The target is a HicB family antitoxin from a type II toxin-antitoxin system of Gammaproteobacteria, with the sequence MDIQFPAVFEPQEPSGFFVRFVDIPEAITQGEDRIECEYNGAEVLSLILEEYFETEREIPRPSANVKNAHYIAPDAEIQAALLNRWAKNNLPSNGHVVIAPPPTTKECFTKAGQAMATG

The starting binder is a 124-residue nanobody, numbered sequentially along its chain: EVQLVESGGGLVRAGGSLRLSCAASLRTAYLRRGALGWFRQDPGKEREFVAAIRGSDGSTSYPDSVKGRFTISKDNARNAVYLQMNNLKPEDTAVYYCAVGAIFSDDPDSYLYWGQGTQVTVSS

In silico complex, binder last:
Amino acid sequence: MDIQFPAVFEPQEPSGFFVRFVDIPEAITQGEDRIECEYNGAEVLSLILEEYFETEREIPRPSANVKNAHYIAPDAEIQAALLNRWAKNNLPSNGHVVIAPPPTTKECFTKAGQAMATG
Amino acid sequence: EVQLVESGGGLVRAGGSLRLSCAASLRTAYLRRGALGWFRQDPGKEREFVAAIRGSDGSTSYPDSVKGRFTISKDNARNAVYLQMNNLKPEDTAVYYCAVGAIFSDDPDSYLYWGQGTQVTVSS
């Protein structure tokens, strides 16, 4: 399971990019290259989603198929909170809601954290 | 509305130390995950980056002009940011501002909320 939100990287002068999230307008950051933009994007997304939880705002679902977007996941703590919030809204998550396990693919809910960047 | 209030400025002799404090009326999310910084400004000049700390992992950044002498820190329980300034020099004289935002950066345009500033004067 990967909860990911689309972000757009917009070139800025003299270098680098602004990073903004299509569904979450307050989630704005920047970076000098793709790796930094993705790292900072995950950080700002996690920040703003935590604020949404603190203020009990409705959390939009990620838009699908956004052209030229980089799909970025918030950290594991925020992903767990999203699943719990959406399960309470009668939208069962792929966690321990248990009736029929999905046999076709091993459950790799931690896939969003599979790569550990060194450095 | 978000308010930042700096304190701890004043007159100090060269070689001395000061600790600046910035009390924030922000939600804890920004201290836990945001960017917190200090900038300074001489009259007639642009704001100069002094220090930043990333709330999520505590990473810090400093320009060469203050590296080794200044330390930024935060206290999540007190909702506060600090700047410890050691071995102060006359060229450190300026109005010091704290700022917070979402972007860990040395660019003042990346910061959303600013304090009113506190004067630091370093005499020879």
């Amino acid at each position: 399971m990967d909860i990911q939100f689309p972000a757009v990287f917009e070139p800025q002068e003299p270098s680098g990019f602004f990073v903004r999230f299509v569904d979450i307008p307050e989630a704005i950051t920047q970076g000098e290259d793709r790796i930094e933009c993705e790292y900072n994007g995950a950080e700002v997304l996690s920040l703003i989603l935590e604020e949404y939880f603190e203020t009990e705002r409705e959390i939009p679902r990620p838009s699908a198929n956004v052209k030229n977007a980089h799909y970025i996941a918030p950290d594991a703590e925020i992903q767990a909170a999203l699943l719990n919030r959406w399960a309470k809204n009668n939208l069962p998550s792929n966690g321990h809601v248990v009736i029929a396990p999905p046999p076709t693919t091993k459950e790799c809910f931690t896939k969003a954290g599979q790569a550990m960047a060194t450095g | 509305e978000v308010q930042l209030v700096e304190s701890g400025g004043g007159l100090v002799r060269a070689g001395g130390s000061l600790r600046l404090s910035c009390a924030a009326s922000l939600r804890t999310a920004y201290l836990r995950r945001g960017a917190l910084g200090w900038f300074r400004q001489d009259p007639g000049k642009e704001r100069e980056f002094v220090a930043a700390i990333r709330g999520s992992d505590g990473s810090t950044s400093y320009p060469d002009s203050v590296k080794g002498r200044f330390t930024i820190s935060k206290d999540n329980a007190r909702n506060a940011v600090y700047l410890q300034m050691n071995n102060l020099k006359p060229e450190d004289t300026a109005v010091y501002y704290c700022a917070v935002g979402a972007i860990f950066s040395d660019d003042p345009d990346s910061y959303l909320y600013w304090g009113q500033g506190t004067q630091v004067t370093v005499s020879s």

The site combines an acidic helical face of the target (E43, E50, E51 and E54, around hydrophobic L47), nearby D75, E77 and I78, a strand (I28 to Q30) and a loop (E107 to A112). Initially the binder's CDR1 lies along the helix, CDR2 reaches E43 and CDR3 rests on the strand. All structures and outcomes here are computed predictions, and no binding has been measured.

In the first round, the R33T, S110V variant shows much poorer predicted binding. Binder R33 in CDR1 lies against target S46, L47, E50 and I78 and forms salt bridges with E50, D75 and E77, whereas binder S110 only grazes target Q30. The variant cannot be placed reliably, plausibly because threonine has neither arginine's reach nor its charge.

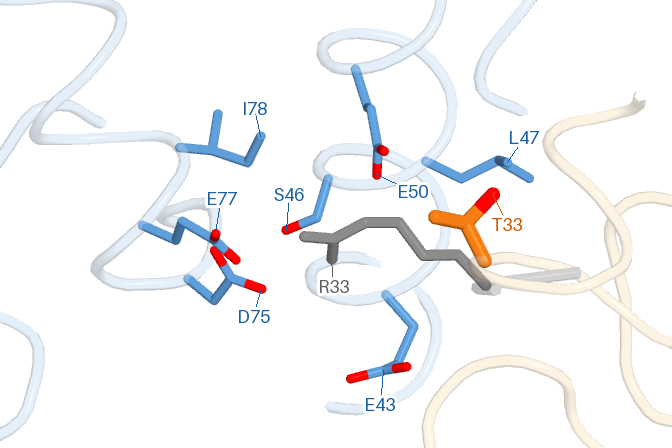
R33T on the earlier pose near target E50, D75 and E77, with the old side chain gray, the new one orange and target residues blue. Throughout, dashed lines are the polar contacts of just the one model drawn; the text follows the consensus of the predictions, so the two can differ.

Introducing R33S, R54V, S105T and S110L decreases the predicted affinity. No dependable pose emerges. Binder R54, S105 and S110 have little or no contact to lose, so the likeliest cause is that serine cannot replace the salt bridges of R33.

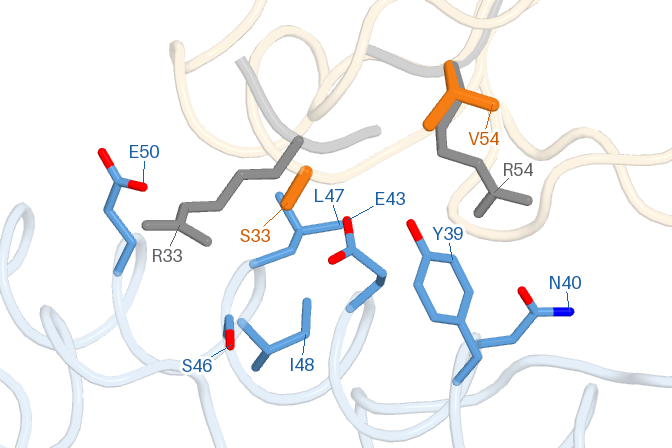
R33S and R54V on the earlier pose, near target Y39, E43 and E50.

After R27Y, R33Y, I103W and S105H, the modelled affinity is much lower, and the pose is uncertain. The tyrosines remove the charges that pair with target E51 and with the acidic cluster around E50. Tryptophan may also crowd target T29 and Q30, where binder I103 sits.

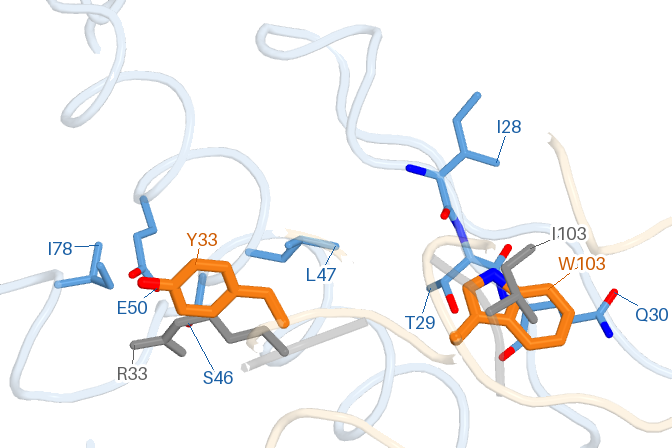
R33Y and I103W on the earlier pose, near target T29, Q30 and E50.

Against the target, R33Y with I103V is predicted to make a far worse binder, again without a settled pose. Valine only trims the side chain facing the target strand, which suggests that an aromatic ring is a poor substitute for the charge of binder R33.

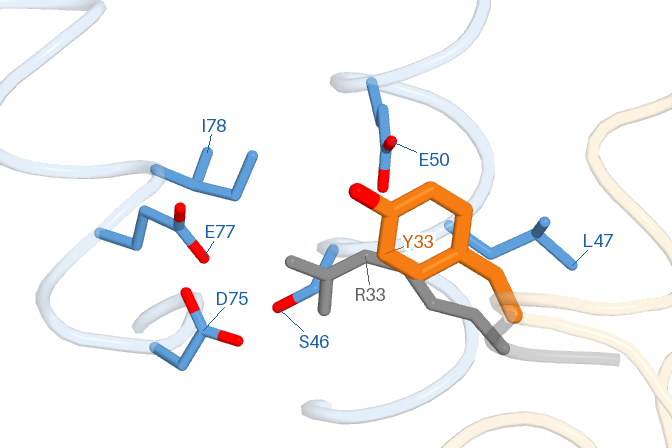
R33Y on the earlier pose, near target E50, D75 and E77.

The R27Q, A29S, A102T, D107N variant shows better predicted binding and becomes the best design so far. Binder Q27 gives up the salt bridge to target E51 but still lies against E51 and T55. Binder S29 extends its contact from target E50 to E51, and T102 in CDR3 settles against target V44, which alanine only brushed. Binder N107 makes no persistent contact, though removing a negative charge may help near an acidic surface.

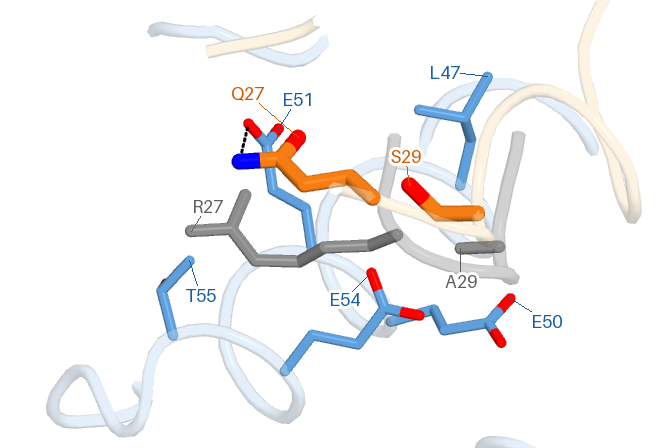
A29S and R27Q near target E50, E51 and T55, with the old binder laid onto the new pose.

Introducing Y30D and F104M sharply decreases the computed affinity and leaves no reliable pose. Binder Y30 covers target L47, and aspartate puts a negative charge on that hydrophobic patch among glutamates. Binder F104 rests against target F109 and pairs its backbone with T110, an arrangement that flexible methionine may support less well.

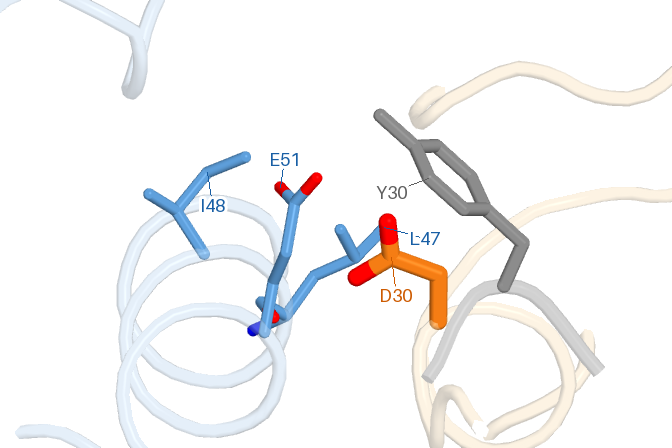
Y30D on the earlier pose, near target L47, I48 and E51.

After Q27R, Y30W, R32K and I103V, the predicted affinity is lower. Binder R27 now pairs with target E54, W30 adds a hydrogen bond to target E51, and V103 keeps its place on the strand. However, K32 loses the salt bridges that arginine makes with target E50 and E77, and the hydrogen bonds from binder T28 to target E54 and binder S56 to target E43 disappear. These losses may outweigh the gains.

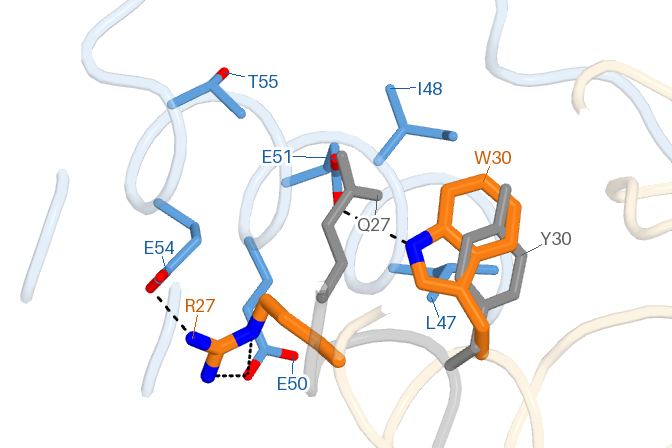
Q27R and Y30W near target L47, E51 and E54.

D57N with S61Y makes for a better binder in the model, and both CDR2 substitutions are carried forward. Binder Y61 keeps serine's contact with target F109 and is long enough to hydrogen bond to K111. Binder N57 only skims target Y39 and E107, but losing a negative charge beside that glutamate probably eases repulsion.

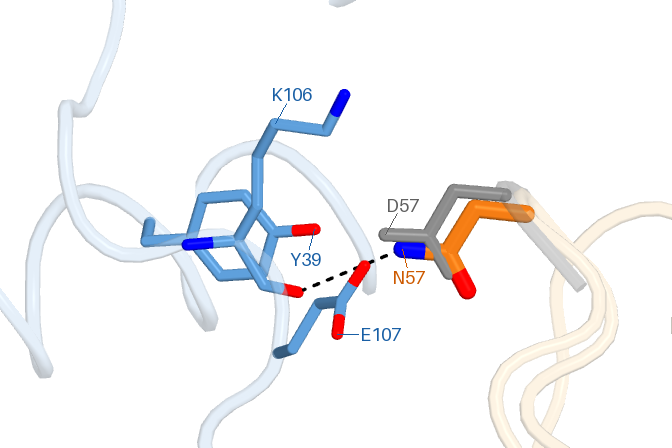
D57N near target Y39, K106 and E107.

The T28S, Y30W, S56Q, I103N variant shows much better predicted binding and becomes the best design so far. Where isoleucine simply leaned on the strand, binder N103 hydrogen bonds to target T29, T110 and the backbone of Q30, suggesting that an amide suits this polar junction. Binder W30 covers target I48 as well as L47 and E51, and hydrogen bonds to E51. Binder Q56 trades a hydrogen bond with target E43 for one with Y39 while still touching E43, and binder S28 preserves the bonds to target E54. No substitution can be credited alone, and Y30W also appears in the earlier, weaker combination.

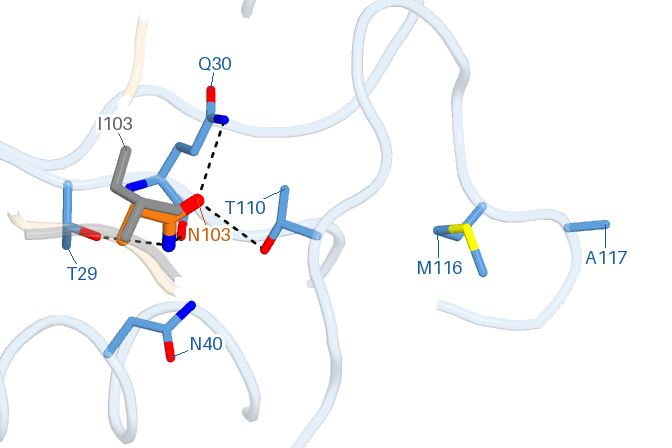
I103N near target T29, Q30 and T110.

Introducing R33H, G34N, S59P and F104Y greatly decreases the expected affinity, and the complex cannot be modelled with confidence. Histidine is shorter than binder R33 and mostly uncharged, while proline cannot keep the hydrogen bond from binder S59 to target E107. The added bulk of N34 beside target L47 and Y104 beside target F109 may contribute.

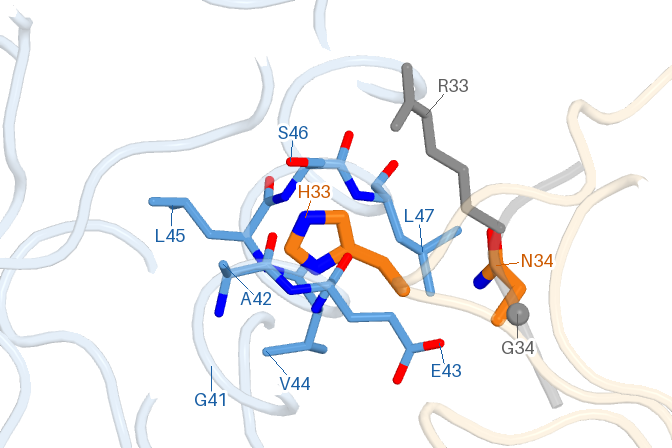
R33H and G34N on the earlier pose, near target E43, S46 and L47.

After S28R and S29K, the modelled affinity is much lower. Both binder serines hydrogen bond to target E54 through side chain and backbone. In the variant the pose shifts: K29 forms salt bridges with target E51 and E54, but R28 finds no lasting partner and binder Q27 leaves the helix. Complementary charge apparently cannot replace the close fit of small residues here.

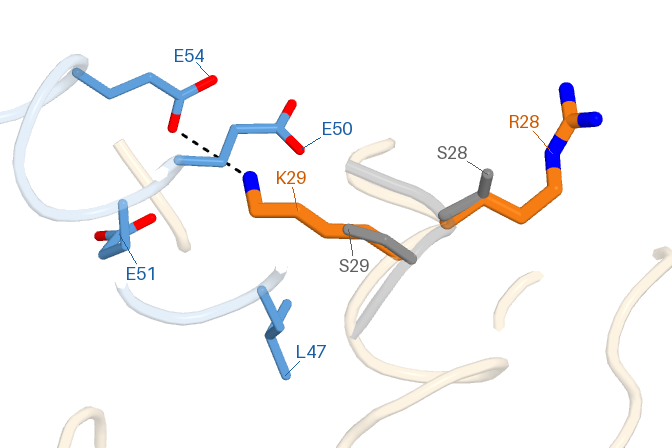
S29K and S28R near target E50, E51 and E54, with the old binder laid onto the new pose.

The combination of N57M, S59N, T102A and D106E is predicted to make a far worse binder. Binder positions 57 and 59 both lose their hydrogen bonds to target E107. A102 still touches target V44 but lacks the hydroxyl that bonds to the backbone of I28. Binder D106 lies against target F109 and K111 and bonds to the backbone of T110 and A112, whereas the longer E106 holds none of these contacts. The pose shifts, and new contacts from binder N103 to target N40 and E43 do not appear to compensate.

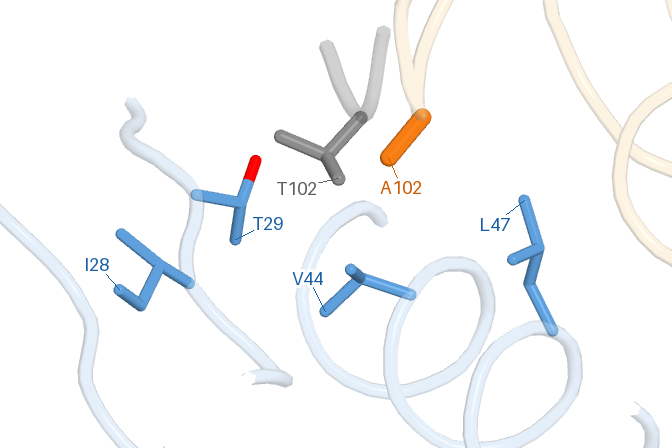
T102A near target I28, V44 and L47.

The R33N, G34D, N103D, D106Y variant shows much poorer predicted binding, with no trustworthy pose. It removes the charge of binder R33 and adds carboxylates facing an acidic target. D103 also lacks asparagine's hydrogen bond donor, and Y106 may be too large for aspartate's place on the target loop.

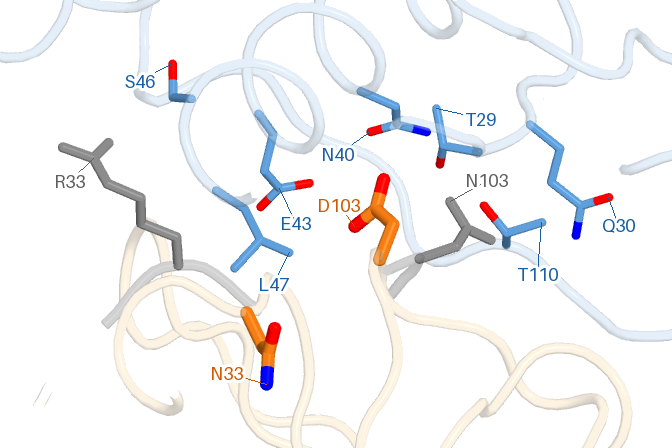
R33N and N103D on the earlier pose, near target T29, Q30, E43 and L47.

Introducing S29R, Y61I, T102P and F104I greatly decreases the predicted affinity. No pose is well defined, so the cause is uncertain. The substitutions remove the binder hydroxyls that bond to target E54, K111 and I28, along with both aromatic rings on target F109.

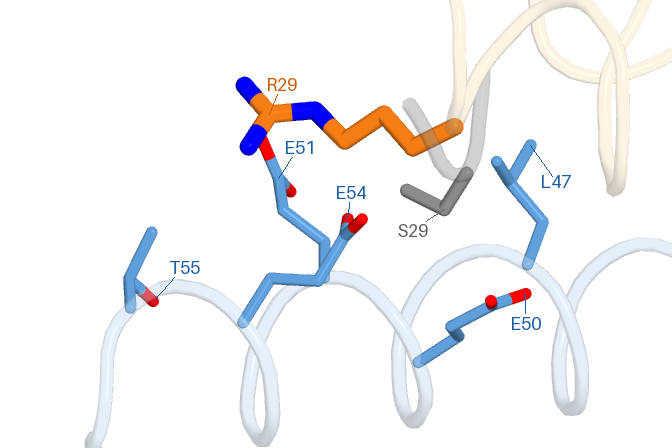
S29R on the earlier pose, near target E50, E51 and E54.

After Q56S, Y61S, N103I and S105T, the computed affinity is much lower. Binder S56 regains target E43 but loses Y39, S61 falls away from the target loop, and I103 rests on the strand without asparagine's hydrogen bonds. Binder T105 loses serine's bond to the backbone of target T110. The pose shifts and CDR1 loses its backbone bonds to target E54, suggesting that the binder's loops position one another.

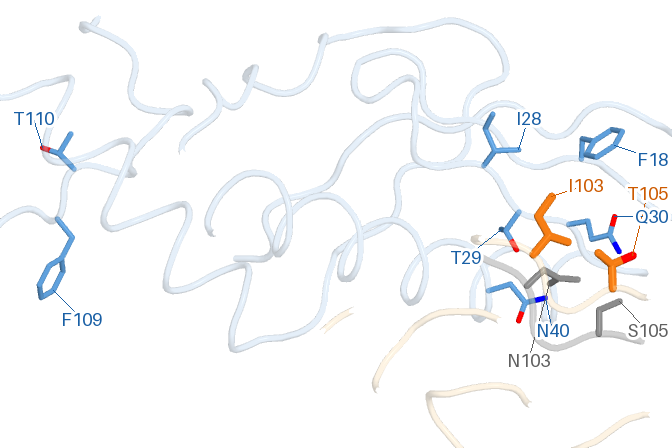
N103I and S105T near target T29, Q30 and T110.

S28Y with R32Y makes for a far worse binder in the prediction, and its placement is unresolved. Tyrosine is probably too bulky to reproduce the bonds of binder S28 to target E54, and it cannot replace the salt bridge from binder R32 to target E50.

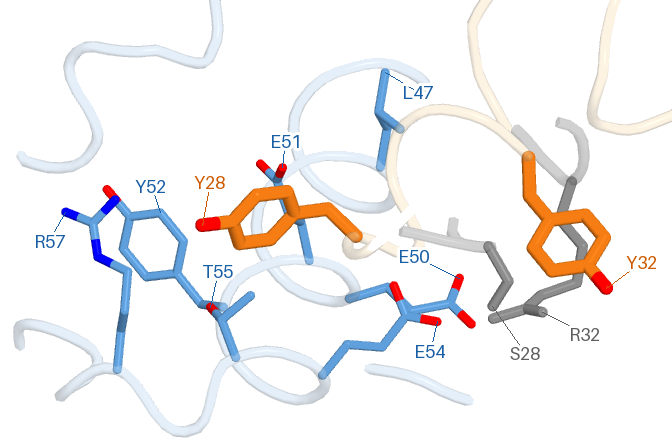
S28Y and R32Y on the earlier pose, near target E50, E51 and E54.

The R33Y, Y61S, N103P, S105T variant shows much poorer predicted binding and has no credible pose. Besides losing the salt bridges of binder R33, it removes the side chains that bond to target K111, T29 and Q30, and proline may distort CDR3.

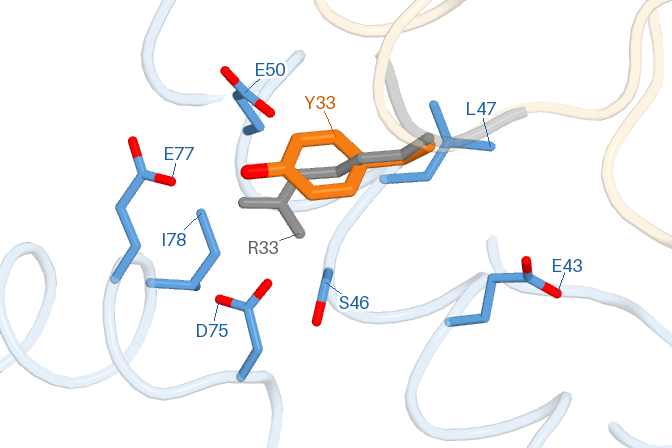
R33Y on the earlier pose, near target E50, D75 and E77.

The best design overall comes from the ninth round and carries R27Q, T28S, A29S, Y30W, S56Q, D57N, S61Y, A102T, I103N and D107N. It has a confidently modelled interface and is predicted to bind far better than the starting nanobody. Its sequence is EVQLVESGGGLVRAGGSLRLSCAASLQSSWLRRGALGWFRQDPGKEREFVAAIRGQNGSTYYPDSVKGRFTISKDNARNAVYLQMNNLKPEDTAVYYCAVGTNFSDNPDSYLYWGQGTQVTVSS

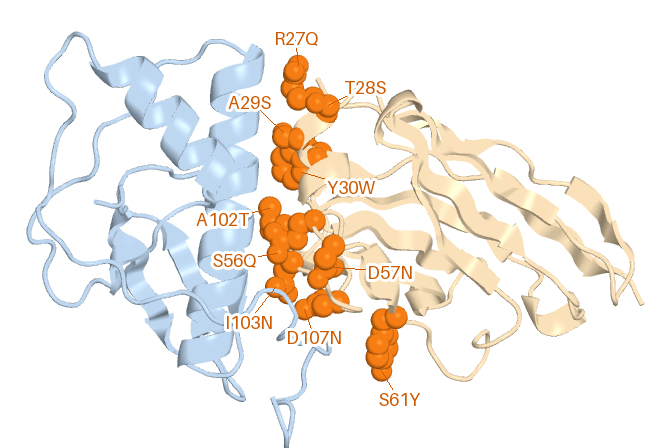
The final complex, with the target pale blue, the binder pale orange and side chains that differ from the start as orange spheres.

Along the target's acidic helix, the predictions favor arginine at binder positions 32 and 33, paired with target E50 and, for R33, also D75 and E77. Every variant lacking R33 loses a reliable pose, although each carries other substitutions too. They also favor small hydroxyl residues at binder positions 28 and 29 against target E54, and a large aromatic at 30 over target L47 and I48.

At the target's strand and loop, the predictions favor precise hydrogen bonding: binder T102 and N103 to the strand, F104, S105 and D106 to the backbone around target T110, and N57 and S59 to target E107, which binder R54 bridges to E43. The aromatic rings of binder F49, Y61 and F104 gather around target F109. Since the substitutions come in groups, individual preferences remain inferences, but the predictions argue against replacing R33, putting long or bulky side chains at binder positions 28 and 29, adding acidic residues to CDR1, and stripping hydrogen bonding groups from CDR2 and CDR3.